The starting design was an antibody Fv that sat across a largely helical surface of region 4 of sigma-70 from Mycoplasmatota. All structures and binding effects described here were computed rather than measured, and may be mistaken. Residues are numbered sequentially along each chain, not by an antibody convention.

Target sequence: MNKDIKDIENREHLLELFDKFNSFLTQTQKQAFQLYFIEDLSYSEVANITATTRSGAYDSVNKAIKKLLDIEAKMQ

Starting design: VH: QVQLVQSGAEVKKPGASVKVSCKASGYTFTRTFMHWVRQAPGQGLEWMGRIDLYYNVIKYAPRLQDRVTMTRDTSTSTVYMELSSLRSEDTAVYYCARQRYSGHQYFDYWGQGTTVTVSS VL: DVVMTQSPLSLPVTLGQPASISCKSSQSLEMDYEPTRFNWFQQRPGQSPRRLIYEVSKRASGVPDRFSGSGSGTDFTLKISRVEAEDVGVYYCMQAKYHPHTFGQGTRLEIK

This is the structural model for those sequences.
């Protein structure tokens, strides 16, 4: 069971981290995060817009999440 | 205690515009999406579009995109939907409906509806 | 646009008996890596719609457990195990995998 997206507090926390730290993301990571979380697109819709596969869209979103969490951990 | 309170009923002539407001309370306004859905008399539901209330990112239904404008005022926690070039088929009840960012929770709260009547 | 087709459109039912409403989408609503964005709404006479079911099978807060949802792919079902008088109204399915989001045409449930 994937818990990180399903946890309301985690999603809101990720948006806060994005507001603070999006400048540390690559352009690809920033775009994927924006399309998925901010524009509320499905991975199928993200893949179509970015001309990638659904698995590629999923990977890009997760890399963005991981980078934001890694930055938060270093700032503690 | 989440509430979405819409503006009152409107009667308009063909060719006019209408602007419906939806005031939110009881939650963090900017961490949600607001959708607009309409229902013609005796008919089903039609999605009109949505606005991300923090980033001001908007997506309209393609059928309506040339005539609909959605805006928000974060200082009053209010969303607006304006429909221009009204026709008789735009006669409907217009609802605002909330979507939370998390959990794919679409339209967990609805406004009371605003009746818009378009007649000559 | 994804077309959502409900059947039946009119559903007269005897109090205490089960009811079942079908919704079929014109495209698969299966989603990789995330739950299916499929919902059921109820609209009682003279009221705004209210959410009954989200993510195919999860009941919204305050919805009695006599309501259940199931399905996958293109075929989805709402069941009411024992219909009560307060269940009178119109039921709508909705998909949110694609934009625009689209609703079924509605199923009117009435007590006969």
């Amino acid at each position: 069971m994937n818990k990180d997206i399903k946890d309301i507090e985690n999603r809101e926390h990720l948006l806060e981290l994005f507001d603070k730290f999006n400048s540390f993301l690559t352009q690809t990571q920033k775009q994927a995060f924006q399309l998925y979380f901010i524009e509320d697109l499905s991975y199928s819709e993200v893949a179509n817009i970015t001309a990638t596969t659904r698995s590629g869209a999923y990977d890009s979103v997760n890399k963005a999440i991981k980078k934001l969490l890694d930055i938060e951990a270093k700032m503690q | 205690q989440v509430q979405l309170v819409q503006s009152g009923a409107e009667v308009k002539k063909p060719g006019a515009s209408v602007k419906v407001s939806c005031k939110a309370s009881g939650y963090t306004f900017t961490r949600t999406f607001m959708h607009w859905v309409r229902q013609a008399p005796g008919q089903g539901l039609e999605w009109m579009g949505r606005i991300d209330l923090y980033y001001n990112v908007i997506k309209y239904a393609p059928r309506l995109q040339d005539r609909v404008t959605m805006t928000r005022d974060t200082s009053t926690s209010t969303v607006y939907m304006e429909l221009s070039s009204l026709r008789s088929e735009d006669t409907a009840v217009y609802y605002c409906a909330r979507q939370r960012y998390s959990g794919h929770q679409y339209f967990d709260y609805w406004g009371q509806g605003t009746t818009v009547t378009v007649s000559s | 646009d994804v077309v959502m087709t409900q059947s039946p459109l009119s559903l007269p039912v005897t109090l205490g008996q089960p009811a079942s409403i079908s919704c079929k989408s014109s495209q698969s609503l299966e989603m990789d890596y995330e739950p299916t964005r499929f919902n059921w709404f109820q609209q009682r006479p003279g009221q705004s719609p209210r959410r009954l079911i989200y993510e195919v099978s999860k009941r919204a807060s305050g919805v009695p457990d006599r309501f259940s949802g199931s399905g996958s792919g293109t075929d989805f079902t709402l069941k009411i195990s024992r219909v009560e008088a307060e269940d009178v109204g119109v039921y709508y399915c909705m998909q949110a995998k694609y934009h625009p989001h689209t609703f079924g045409q509605g199923t009117r449930l009435e007590i006969k």

The heavy-chain loops covered target R11, L15 and D19 and reached I38, E39 and D40, where a helix runs into a short loop. The light-chain loops met that loop from D40 to S42 and extended over target Y36, Y43, E45 and the helix bearing Y58. Each trial was compared with the best design so far, termed the parent sequence.

The first trial, heavy-chain Y55R + S102V with light-chain E34M + R37V, was a predicted regression from the parent sequence. The original heavy-chain residues had touched target D19, I38, I8 and R11, while light-chain E34 had hydrogen-bonded to target Y36 and light-chain R37 had paired with target D40. The variant could not be placed reliably, and no single mutation could be blamed.

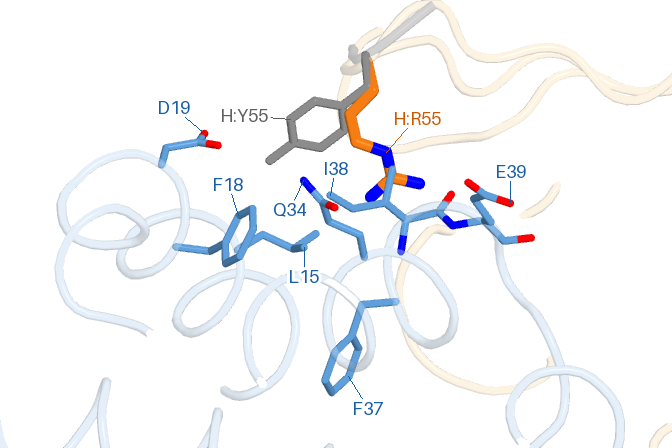
Heavy-chain Y55R is overlaid on the parent pose near target L15, D19 and I38, with the old side chain gray, the new one orange and target residues blue. Throughout, dashed lines are the polar contacts of just the one model drawn; the text goes by what most predictions agree on, which may be fewer bonds.

The verdict on heavy-chain Y54R was improved predicted binding. In CDR-H2, tyrosine had hydrogen-bonded to target D19; arginine formed a salt bridge with it and lay against target L15. A positive charge probably suited this acidic part of the helix better than a neutral hydroxyl. The mutation was carried forward.

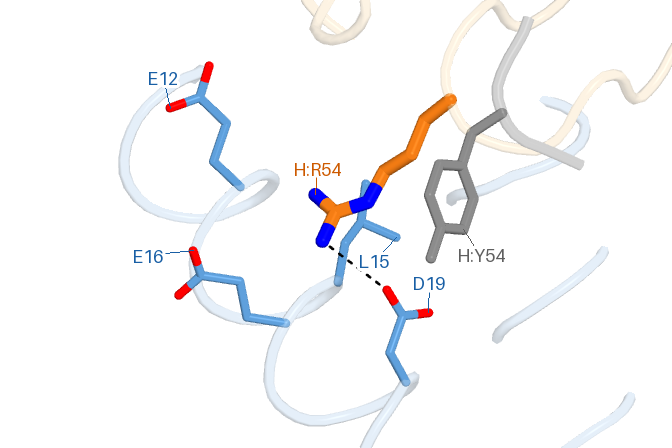
Heavy-chain Y54R is shown with target E12, L15, E16 and D19.

At the adjacent position, heavy-chain Y55I greatly decreased predicted affinity. The tyrosine had rested against target L15, D19 and I38 while hydrogen-bonding to D19. No dependable pose emerged for the variant, but isoleucine is shorter and has no hydroxyl, so hydrophobicity alone appeared insufficient.

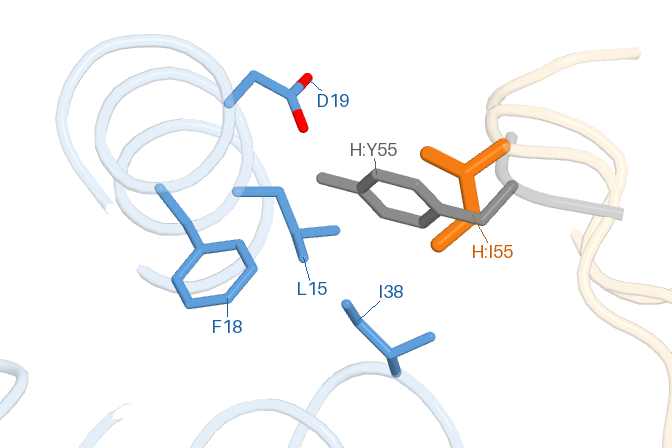
Heavy-chain Y55I is shown with target L15, F18, D19 and I38.

For modelled binding, heavy-chain Y55W was harmful. Tryptophan preserved an aromatic surface, although its placement remained uncertain. Together with the isoleucine result, this suggested that the site favored both the size of the tyrosine ring and a hydroxyl positioned to reach target D19.

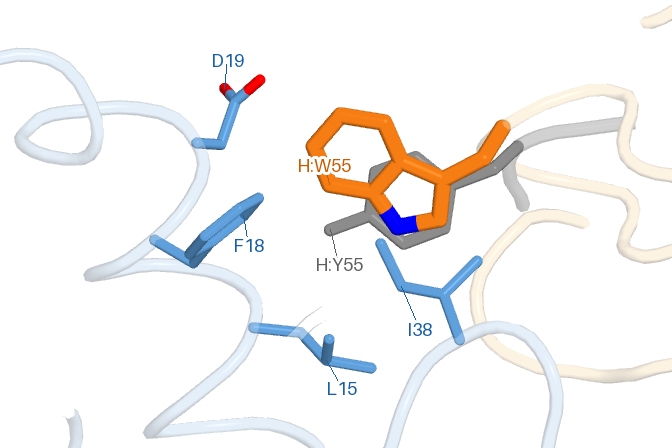
Heavy-chain Y55W is shown with target L15, F18, D19 and I38.

In terms of predicted binding, the light-chain E34V variant was severely impaired. This CDR-L1 glutamate had hydrogen-bonded to target Y36 and lain against both Y36 and Y43. A valine side chain cannot make that bond, which may have mattered in this parent sequence, but the complex was too uncertain to show what replaced it.

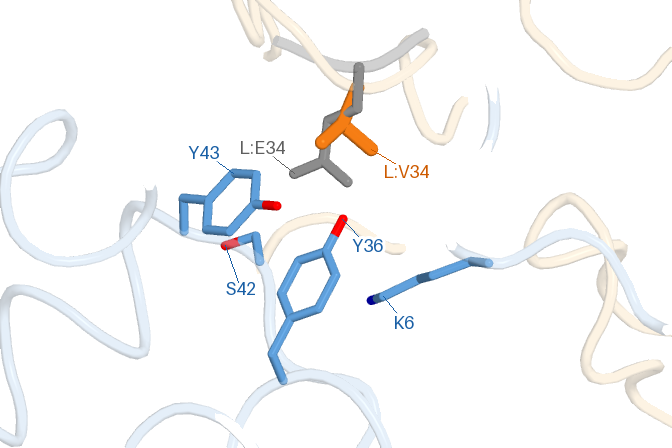
Light-chain E34V is overlaid on the parent pose beside target Y36, S42 and Y43.

With heavy-chain F33Q + S102E and light-chain Y33L + E34M introduced, the Fv was predicted to be a far looser partner. Heavy-chain F33 had contacted target R11 and D40, and light-chain Y33 had lain among target Y43, S55 and Y58, whereas heavy-chain S102 had only grazed the surface. Losing both rings and the bond to target Y36 was a plausible cause, although no reliable pose was obtained.

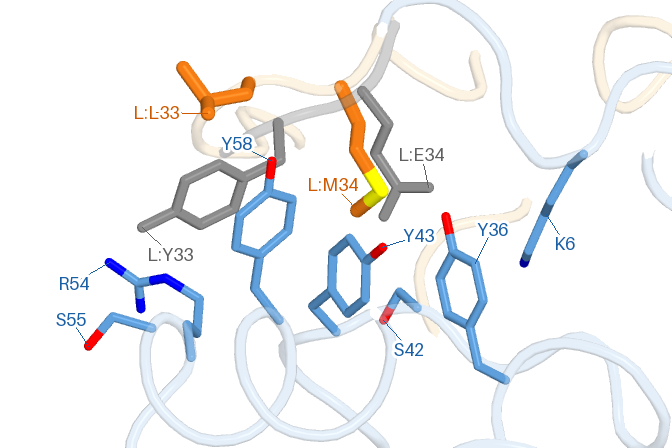
Light-chain Y33L + E34M is overlaid on the parent pose near target Y36, Y43, S55 and Y58.

The trial of heavy-chain D52N gave a large predicted improvement on the parent sequence. The CDR-H2 aspartate had scarcely reached target I38, whereas asparagine hydrogen-bonded to its backbone. An amide can donate a bond to a carbonyl, which a carboxylate cannot, and removing a negative charge near an acidic surface may also have helped. Elsewhere, light-chain Y98 gained contact with target E45, and heavy-chain F33 lost contact with target R11. The mutation was retained.

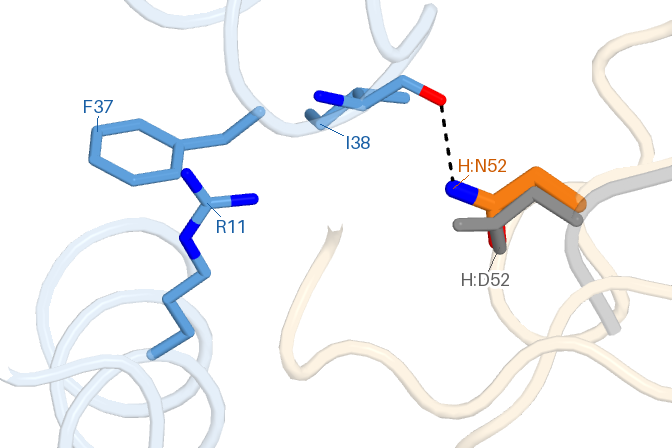
Heavy-chain D52N is shown with target R11, F37 and I38.

The computed verdict on heavy-chain N52S was sharply reduced binding. Serine lost the backbone hydrogen bond and only brushed target I38. Because serine is also neutral, charge removal seemed insufficient to explain the advantage of asparagine; the reach and geometry of the amide probably mattered.

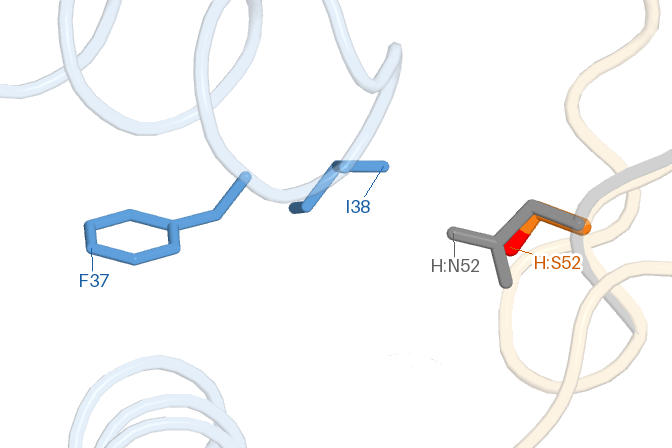
Heavy-chain N52S is shown with target F37 and I38.

Within the Fv, heavy-chain R50Y + Q99R + G103R with light-chain M31D increased predicted affinity. Heavy-chain Y50 preserved the bond to the target E39 backbone, and heavy-chain R99 replaced a hydrogen bond to target D40 with a salt bridge. Heavy-chain R103 packed against target R11, which glycine had hardly touched, despite bringing like charges together. Light-chain D31 gave up packing on target S42, while neighboring Y33 gained contact with target R54. All four mutations entered the parent sequence, with their individual contributions unresolved.

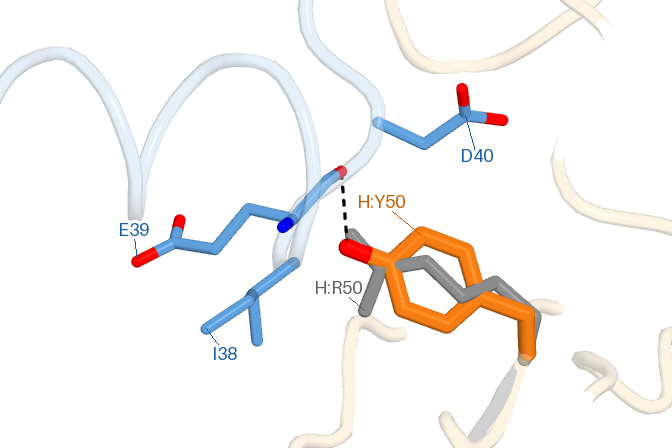
Heavy-chain R50Y is shown with target I38, E39 and D40.

For predicted binding, heavy-chain N52M + R103T with light-chain E34V + R37N was very harmful. The hydrogen bonds to target Y36 and the I38 backbone disappeared, and packing on target R11 faded. Light-chain N37 kept neither the salt bridge to target D40 nor the backbone bonds to D40 and L41. Given the serine result, losing heavy-chain N52 was a likely contributor, though it was not isolated here.

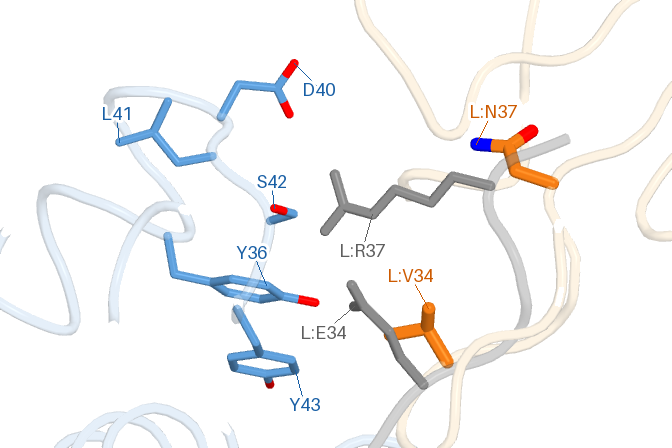
Light-chain E34V + R37N is shown with target Y36, D40, L41 and Y43.

In modelled binding, the heavy-chain F33R + R54Q + Y55M + Q105N variant was impaired. Heavy-chain R33 gained a salt bridge to target D40 and a bond to the target F37 backbone. However, heavy-chain Q54 and M55 no longer engaged target D19, and the shorter N105 lost the hydrogen bond to target D4. These losses apparently outweighed the new contacts.

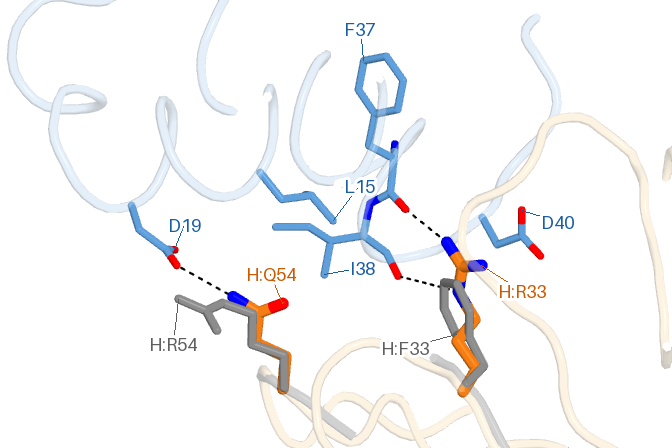
Heavy-chain F33R + R54Q is shown with target L15, D19, F37 and D40.

With light-chain R37Y introduced, the Fv was expected to be about as tight a partner as before. Arginine had engaged the target loop from D40 to S42, whereas tyrosine made no persistent contact. Light-chain D31 meanwhile gained a hydrogen bond to target S44 and a salt bridge to target R54, which may have compensated. The parent sequence kept arginine.

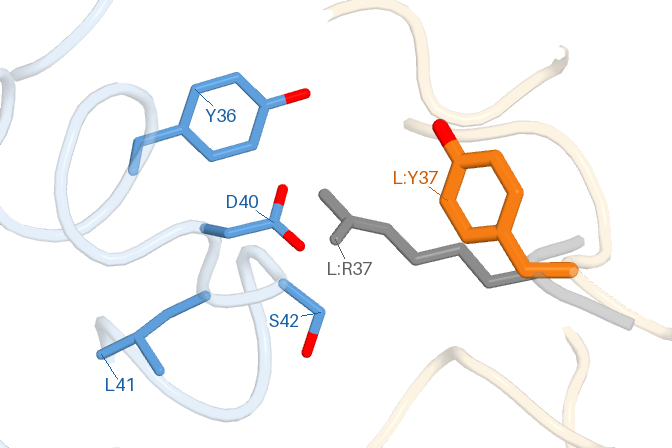
Light-chain R37Y is shown with target Y36, D40, L41 and S42.

The trial of heavy-chain V57M produced essentially no predicted change from the parent sequence. Valine had touched target I38, and the longer methionine also reached E39. Extra nonpolar contact with a charged residue presumably offered little, and the mutation was not retained.

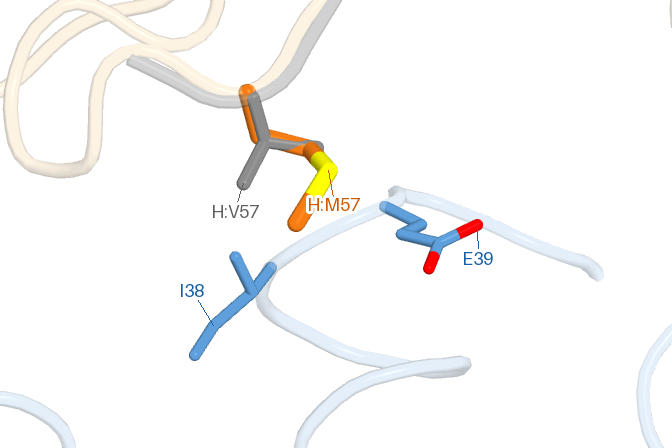
Heavy-chain V57M is shown with target I38 and E39.

The verdict on the heavy-chain reversion R99Q was roughly unchanged predicted binding. The CDR-H3 salt bridge to target D40 became a hydrogen bond again, and heavy-chain R100 lost its pairing with target E12. Either polar partner for D40 seemed adequate, so Q99R alone was unlikely to explain the earlier combined gain. Arginine remained in the parent sequence.

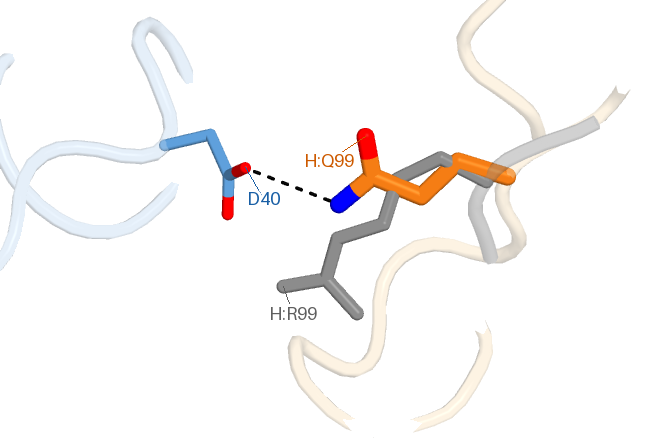
Heavy-chain R99Q is shown with target D40.

Within this parent sequence, light-chain E34V did not appreciably alter predicted affinity. Valine made only glancing contact with target Y36 and Y43, giving up the hydrogen bond, and heavy-chain R100 again lost its salt bridge to target E12. The same mutation had earlier been very damaging, so the intervening mutations may have made the interface less dependent on this site. Glutamate was kept.

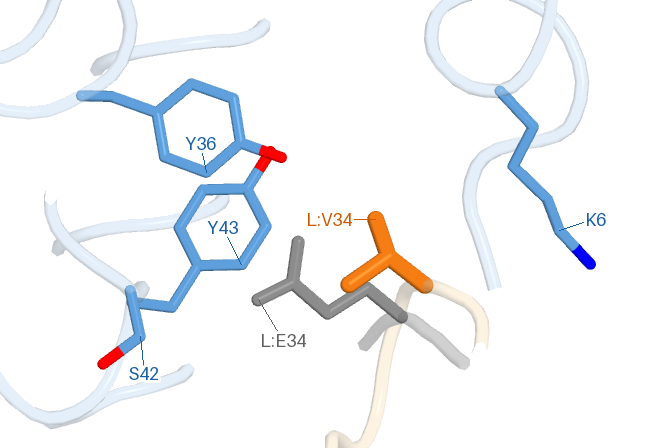
Light-chain E34V is shown with target Y36, S42 and Y43.

For computed binding, light-chain Y33S + E34L + R37F + K97P was strongly detrimental. Of the tyrosine's former partners, light-chain S33 kept only target Y58. Light-chain L34 lost the bond to target Y36, and light-chain F37 made no stable contact. In CDR-L3, proline lost the hydrogen bonds that lysine had made to target S42 and S44. New heavy-chain contacts with target D7, Y36 and D40 evidently did not compensate. Since light-chain positions 34 and 37 had each tolerated a different substitution, the cost may have come from positions 33 and 97 or from accumulated losses.

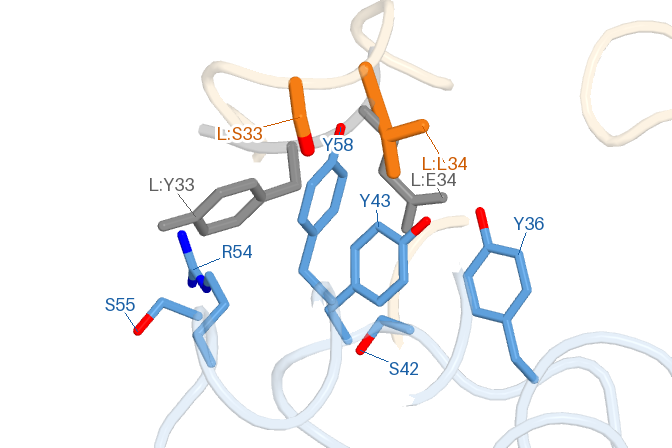
Light-chain Y33S + E34L is shown with target Y36, Y43, R54, S55 and Y58.

The best design overall carried heavy-chain R50Y + D52N + Y54R + Q99R + G103R and light-chain M31D. Its interface was modelled with confidence, and its predicted binding was far better than that of the starting design.

Final design: VH: QVQLVQSGAEVKKPGASVKVSCKASGYTFTRTFMHWVRQAPGQGLEWMGYINLRYNVIKYAPRLQDRVTMTRDTSTSTVYMELSSLRSEDTAVYYCARRRYSRHQYFDYWGQGTTVTVSS VL: DVVMTQSPLSLPVTLGQPASISCKSSQSLEDDYEPTRFNWFQQRPGQSPRRLIYEVSKRASGVPDRFSGSGSGTDFTLKISRVEAEDVGVYYCMQAKYHPHTFGQGTRLEIK

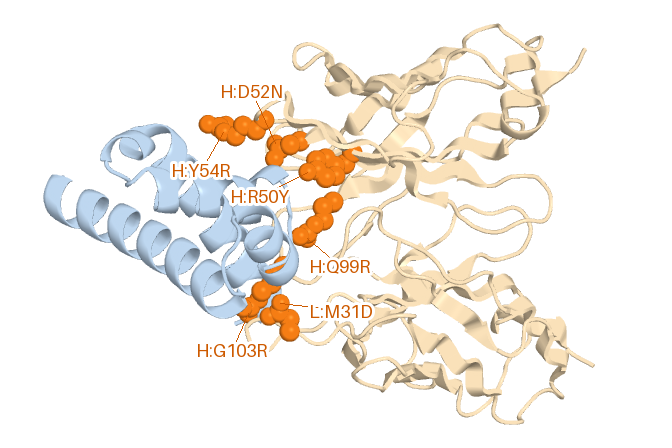
The final complex is shown with the target pale blue, the Fv pale orange and side chains that differ from the starting design as orange spheres.

Against this target, the predictions most clearly favored a particular arrangement of heavy-chain CDR-H2: asparagine at 52 to bond to the target I38 backbone, arginine at 54 to pair with target D19, and tyrosine at 55 to lie against target L15 and I38 while bonding to D19. They disfavored aspartate or serine at heavy-chain 52, and isoleucine or tryptophan at 55.

Around this core, the favored design offered polar partners to target D40, with glutamine or arginine serving similarly at heavy-chain 99. It also kept aromatic rings at position 33 of both chains and the hydrogen bonds of light-chain K97, although support for these came only from combined mutations. Heavy-chain 57 and light-chain 34 and 37 each tolerated a substitution in the best design. The predictions nevertheless argued against removing light-chain E34 from a less developed interface, or giving up several light-chain contacts at once.